# Tuning a nanobody against a GNAT-family acetyltransferase

The target, a Burkholderiales acetyltransferase (GNAT) family protein, or possibly one domain of it: MSTPATTSRHQVCSPDAHVELSLNSEGGLAGYTVFNRLVELERRADRYLRAPHSKYDPAYQRRGLATAVYRWGLDAGLCLMTGARQSPGAHALWHALARRYELGYVDLRSKTLRYLGPQVRPQVLDDLHTRMILLGQGWTMDGFCAAAGMR

The starting binder, a 124-residue nanobody: QVQLVESGGGLVQAGGSLRLSCAASERIDSFFAMGWFRQAPGKEREFVAAILDGANRTDYADSVKGRFTISRDNNKNTISLQMNSLKPEDTAVYYCAARSDFGPLSSEEWYDHWGQGTQVTVSS

Predicted structure:
Amino acid sequence: MSTPATTSRHQVCSPDAHVELSLNSEGGLAGYTVFNRLVELERRADRYLRAPHSKYDPAYQRRGLATAVYRWGLDAGLCLMTGARQSPGAHALWHALARRYELGYVDLRSKTLRYLGPQVRPQVLDDLHTRMILLGQGWTMDGFCAAAGMR
Amino acid sequence: QVQLVESGGGLVQAGGSLRLSCAASERIDSFFAMGWFRQAPGKEREFVAAILDGANRTDYADSVKGRFTISRDNNKNTISLQMNSLKPEDTAVYYCAARSDFGPLSSEEWYDHWGQGTQVTVSS
């Protein structure tokens, strides 16, 4: 079975999510990436911070589609944050992205973020309040902390 | 609803400078980005510059890079466009725009809010 060589992206937006659909050359769905609003935070974070996840048809997996969509957001200046749990594949993707984008750890409680540093101990990493963040182009960690009201 | 009001347009000689300003009815730090577009008669509207809040990030069209500078003043709740070394080709109506969601900064379809525009005319 041959898969189409090219994909295109199509946006679907709602108050709580921005979805990037990846369509093959025949118009069929190859997969999607969702940039969710973080309901655990105040709405002011919606403008610069999203929680992404992706799902792709097996025929389109391992082709860098999710990575390309994440980089598209990061290159546009969007920051990303993980959810409370992360699959091994998602974890690997985030660390691969960390080669080009600044990665850090935050504690998310009571609708506030606290910066934990560029690395954390294993016990902290296992805490469900600990999240990874990736900074979009143009952000510094100090600038992110200021925008998020941390420190 | 968001209102954007441009000012500072006018007539200027080639080689001169002009500073545009855009005042917003909401706090400008509530947007993902703000920017400037322009439209010359008979041409499609084109991207000029954009600035993000929180990030140290500005983007420019190739045709204005090095000559124009976008800036933000959160205290006055404005963005500005300093235009130096103006050319007759810069003659256009300049529009301030703002966007709430992330995405390509140079694509006008992503901007949610627009001003009425201000005319800039550069004479030879």

The site on the target combines helical residues, including R47, W72 and D75, with the strand residues H18, F35 and R50 and loops bearing G77, L78, G138 and W139. At the start, the binder's CDR1 meets target R47 and G77, while CDR2 reaches R47, D75, G77, G138 and W139. CDR3 lies against the target's H18, F35, R50 and W72.

All structures here are computed, as is every verdict on whether binding strengthens, weakens or holds. Numbering runs sequentially along each chain, with no antibody scheme. Mutations are always in the binder, and each trial modifies the incumbent, the best design so far.

## 1. N56Y and P104F

With N56Y and P104F, the design ranks far worse. In CDR2, N56 made a backbone-to-backbone hydrogen bond with target G138, and in CDR3, P104 rested on target W72. The variant cannot be placed reliably. Bulky rings may crowd either spot, and losing proline may loosen CDR3.

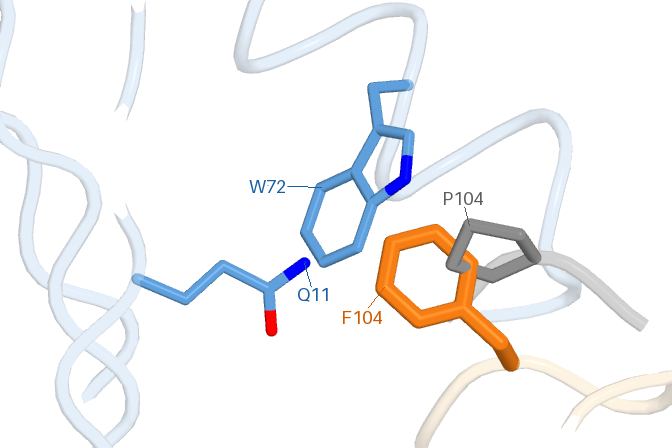
P104F beside target Q11 and W72, with the old side chain gray, the new one orange and target residues blue. The close-ups each come from a single predicted structure, whose polar contacts are dashed; the text goes by what most predictions agree on, which may be fewer bonds.

## 2. F31Y and G54F

The pair F31Y and G54F ranks far worse. F31 in CDR1 only grazed target R47, and G54 in CDR2 grazed target W139 and G143. With no dependable model of the new complex, these faint contacts explain little, and neither mutation can be singled out.

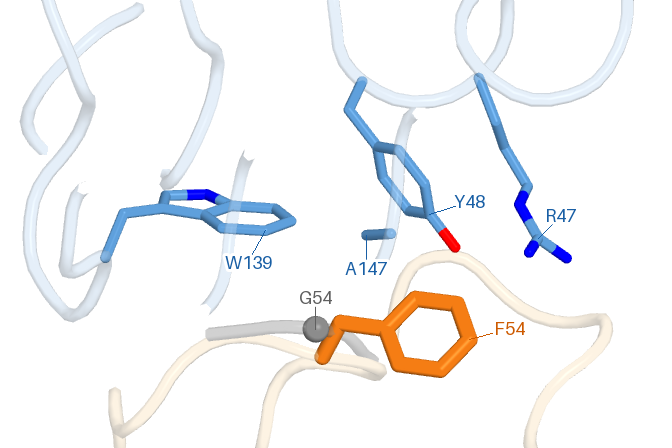
G54F with target R47, Y48, W139 and A147.

## 3. A55Q and D101Q

Combining A55Q with D101Q gives a far worse ranking and an uncertain pose. A55 in CDR2 sat against target G138 and W139, while D101 in CDR3 hydrogen-bonded to target H18 and formed a salt bridge with R50. Glutamine is longer than either residue and may fit poorly in one or both places.

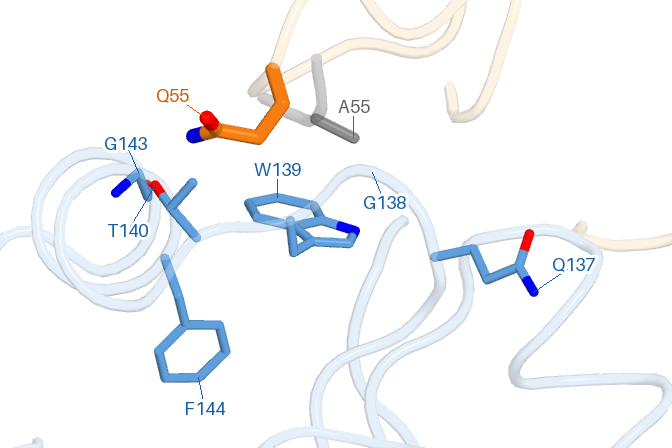
A55Q, laid onto the earlier design's pose, with target Q137, G138, W139 and F144.

## 4. L52T

L52T alone ranks worse, and its placement is unclear. This CDR2 leucine lay against target G77, where the absence of a side chain lets a nonpolar group approach the backbone. Shorter, more polar threonine probably covers that surface less well.

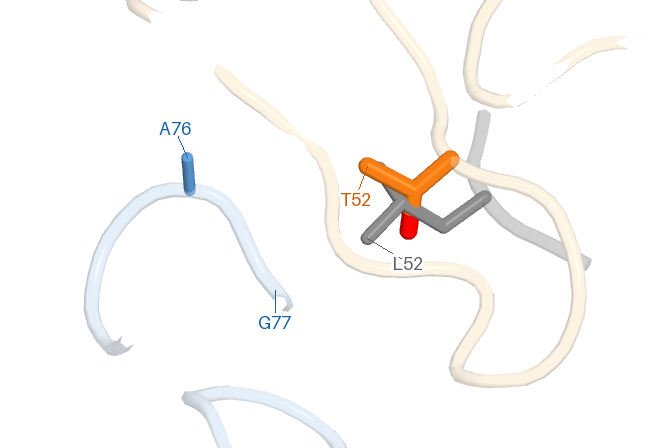
L52T near target A76 and G77.

## 5. L52P and D101P

Introducing L52P and D101P leaves the design ranking far worse, without a trustworthy pose. The mutations remove the leucine over target G77 and the carboxylate engaging target H18 and R50. Proline also restricts the backbone and lacks an amide hydrogen, so either loop could be distorted.

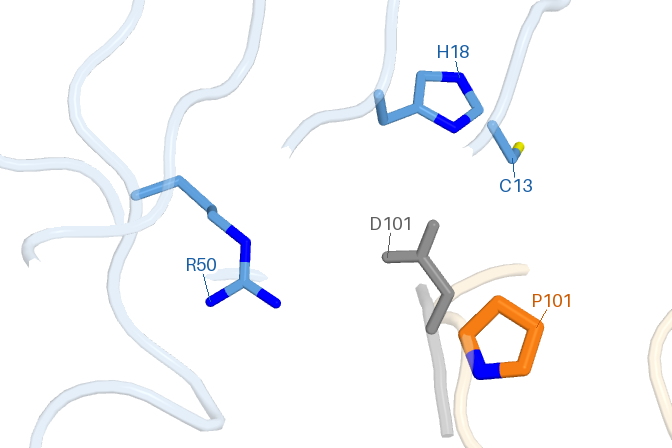
D101P with target C13, H18 and R50.

## 6. L105V

L105V, in CDR3, ranks worse. The leucine only brushed target A76, yet the valine variant has no well-defined pose. So slight a contact does not explain the result, though leucine may help support the loop itself.

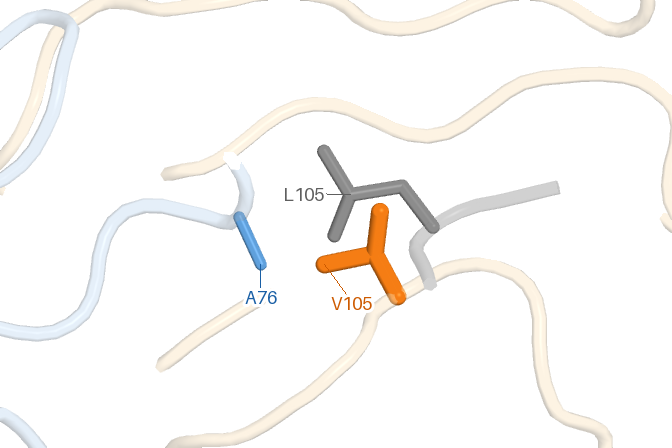
L105V beside target A76.

## 7. F32P

F32P on its own ranks far worse. The CDR1 phenylalanine leaned on target G77, as binder L52 does, and the variant yields no credible arrangement. Proline removes a broad nonpolar face and constrains the backbone, and either effect could be responsible.

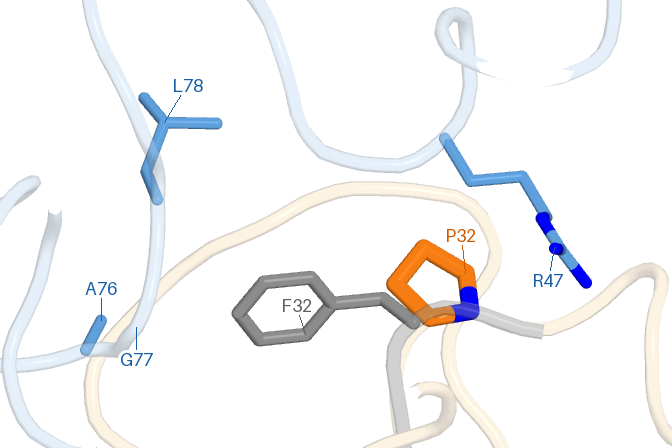
F32P with target R47, A76, G77 and L78.

## 8. D29I and F102D

Together, D29I and F102D rank far worse, with the pose unresolved. D29 in CDR1 had a backbone hydrogen bond with target R47. F102 in CDR3 nestled among target H18, F35, W72, G73 and L78. Burying a charge in that largely nonpolar patch is the likelier problem, although the pairing prevents proof.

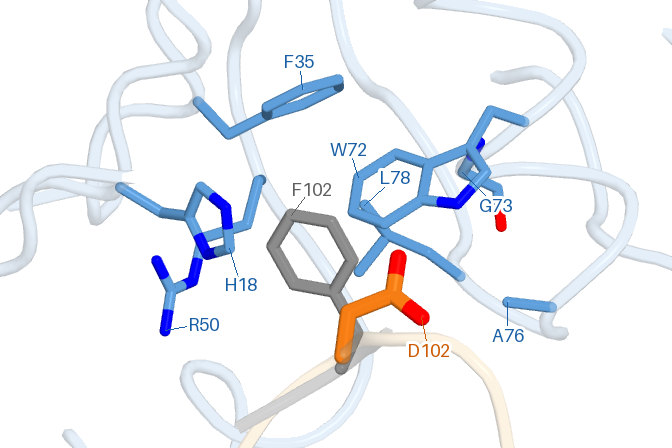
F102D, laid onto the earlier design's pose, with target H18, F35, W72, G73 and L78.

## 9. S100V

S100V ranks about the same. Serine and valine alike merely skim target R47, suggesting that this CDR3 position accepts a small side chain, polar or not. The starting design remains the incumbent.

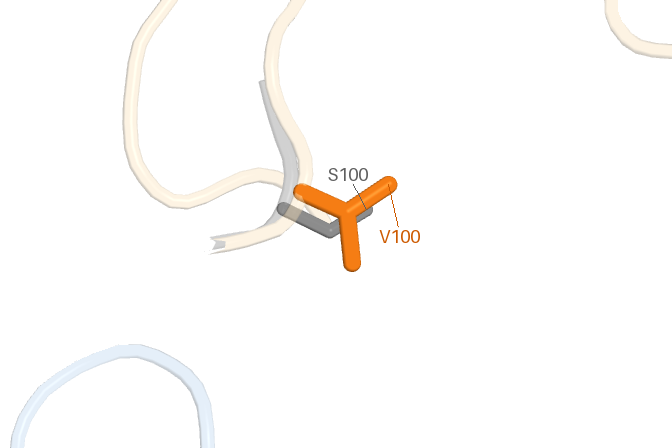
S100V, with no target residue close enough to draw.

## 10. S100L and P104L

The variant carrying S100L and P104L ranks far worse and has no reliable placement. S100 was marginal to target R47, whereas P104 rested on target W72. Both trials replacing this proline have fared badly, which hints that its compact, rigid ring matters, but each included another mutation.

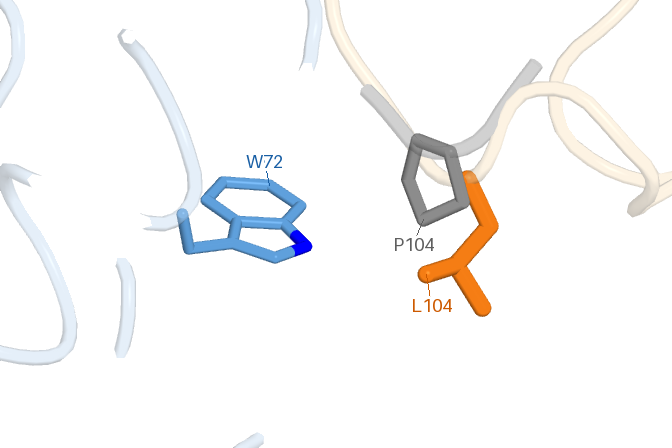
P104L, laid onto the earlier design's pose, beside target W72.

## 11. N56D and D101N

N56D with D101N ranks better and becomes the incumbent. D56 keeps the backbone hydrogen bond to target G138, which needs no particular side chain. N101 gives up the links to target H18 and R50 and finds no lasting replacement. The contacts do not explain the gain, but the salt bridge appears dispensable here.

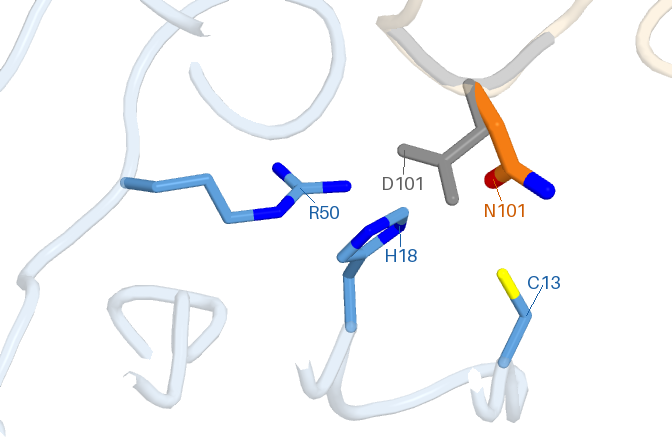
D101N with target C13, H18 and R50.

## 12. F102T and L105Y

Adding F102T and L105Y produces a far worse ranking and no convincing pose. F102 was lodged against target H18, F35, R50, W72 and L78, a surface threonine is probably too small to cover. Tyrosine also adds bulk where L105 grazed target A76, so the blame cannot be divided.

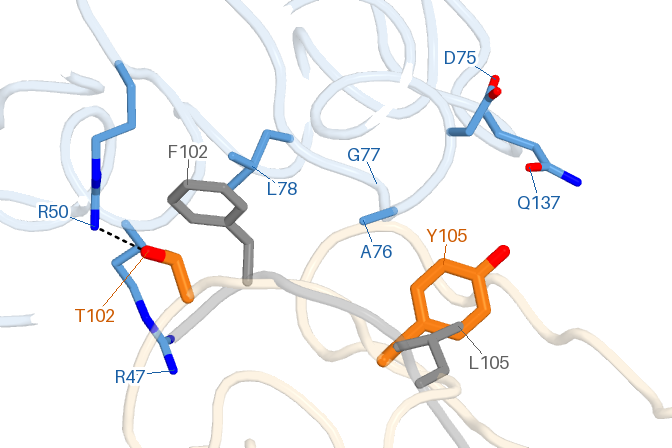
F102T and L105Y with target R47, R50, A76, G77 and L78.

## 13. W110Y

W110Y ranks better and is carried forward. In the incumbent, this CDR3 tryptophan lay against target Q11 and H18. Tyrosine loses H18 but stays against Q11 and hydrogen-bonds to it. The new bond may help, or a smaller side chain may simply be easier to accommodate.

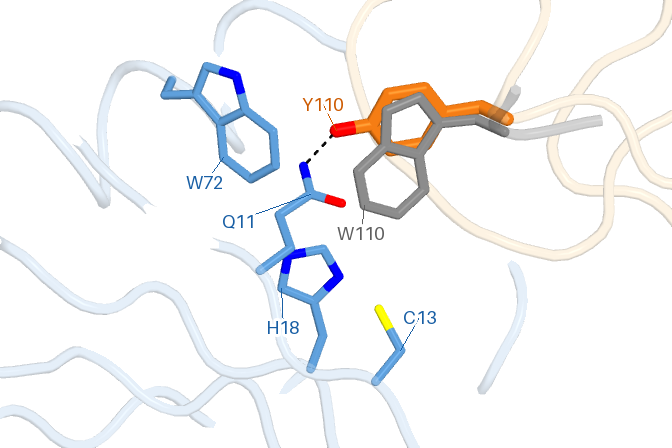
W110Y with target Q11, C13, H18 and W72.

## 14. N101D and Y110G

N101D plus Y110G ranks better again, giving a new incumbent. The restored D101 lies against target H18, hydrogen-bonds to it and regains the salt bridge with R50. G110 has no persistent contact, so the bond to target Q11 is evidently expendable. The gain could come from the aspartate, from reduced bulk, or both.

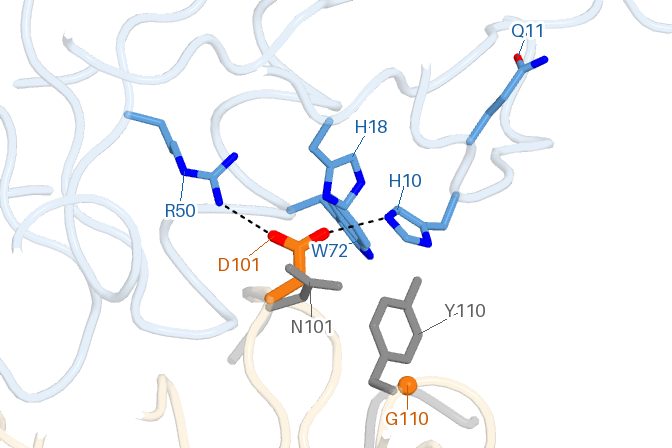
N101D and Y110G with target H10, Q11, H18, R50 and W72.

## 15. F32P and D101Y

Paired, F32P and D101Y rank far worse, and the pose becomes uncertain. They remove the ring on target G77 and the carboxylate at target H18 and R50. Because F32P was already very damaging alone, this says little about tyrosine at 101.

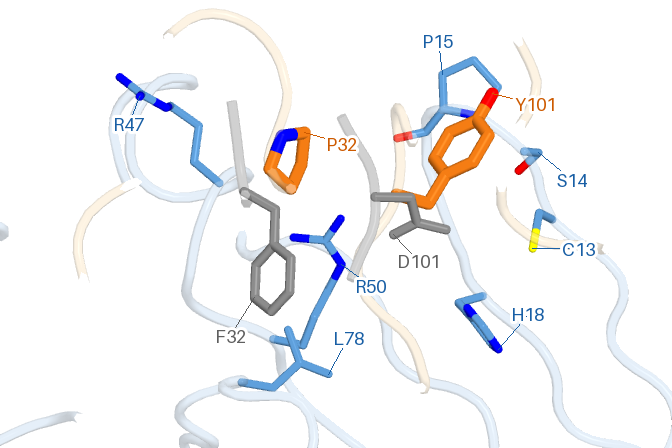
D101Y and F32P with target C13, H18, R47, R50 and L78.

## 16. D53V and G54F

With D53V and G54F in CDR2, the design ranks better and takes over as incumbent. V53 abandons the salt bridge to target R47 and makes no stable contact. Where glycine only grazed target W139 and G143, F54 settles against R44, R47, Y48, W139 and A147. Binder S100 gains a backbone hydrogen bond with target R47 as D29 loses its own, and binder A55 and D56 both let go of target G138.

Burying the ring among aromatic groups and arginine stems plausibly outweighs these losses. Yet G54F also featured in trial 2, so its value may depend on V53, the intervening mutations or the absence of F31Y.

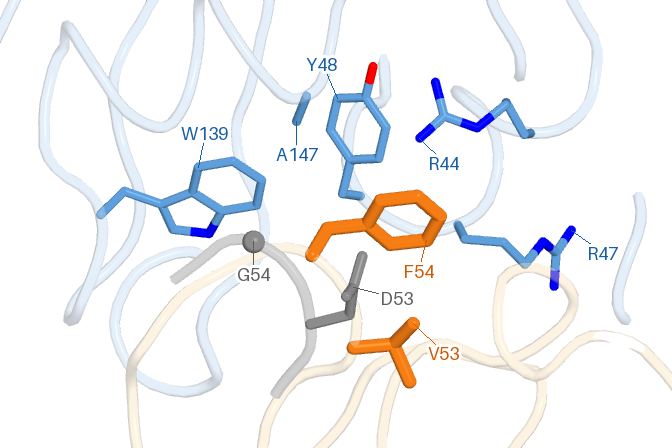
G54F and D53V with target R44, R47, Y48, W139 and A147.

## 17. L52M

L52M ranks worse, so the incumbent stands. Methionine keeps the contact with target G77 and reaches W139, while binder D101 no longer lies closely against target H18. With both threonine and methionine falling short, leucine's particular shape seems to matter more than extra reach.

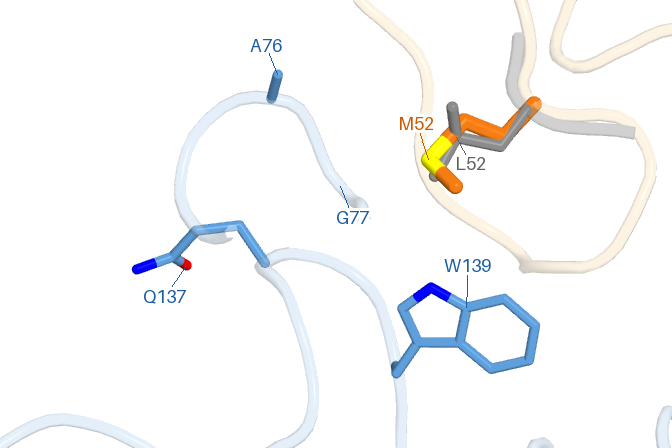
L52M with target A76, G77, Q137 and W139.

## What this target wants

The best design overall comes from trial 16: QVQLVESGGGLVQAGGSLRLSCAASERIDSFFAMGWFRQAPGKEREFVAAILVFADRTDYADSVKGRFTISRDNNKNTISLQMNSLKPEDTAVYYCAARSDFGPLSSEEGYDHWGQGTQVTVSS

It differs from the start by D53V, G54F, N56D and W110G, ranks far better, and has a confidently predicted interface.

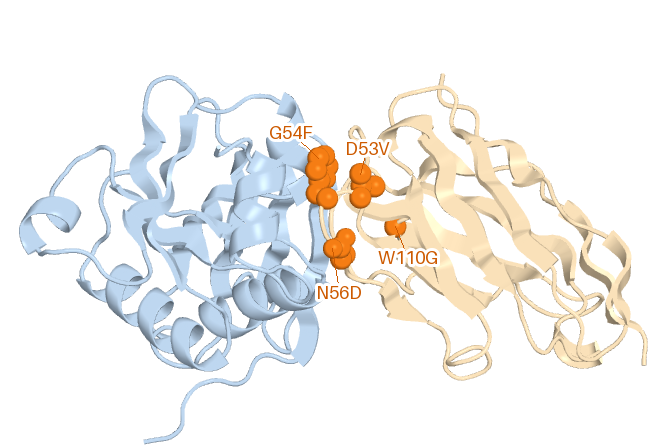
The whole final complex, target pale blue and binder pale orange, with side chains that differ from the start as orange spheres.

The predictions favor aromatic side chains on separate patches: binder F102 against target H18, F35, W72, G73 and L78, and binder F54, accompanied by V53, against target R44, R47, Y48, W139 and A147. Binder F32 and L52 supply nonpolar cover for target G77, while compact A55 and P104 rest on target W139 and W72 respectively.

Hydrogen bonds complete the modelled interface, from binder R57 to the backbone of target D75 and Q137, from D101 to target H18, and through a backbone bond between S100 and target R47. Neither starting salt bridge features in the final model, and binder position 110 needs no side chain.

The predictions argue against proline at binder position 32 and against trimming L105 to valine or exchanging L52 for threonine or methionine. On the weaker evidence of paired mutations, they also discourage small polar residues at 102 and bulky replacements for P104.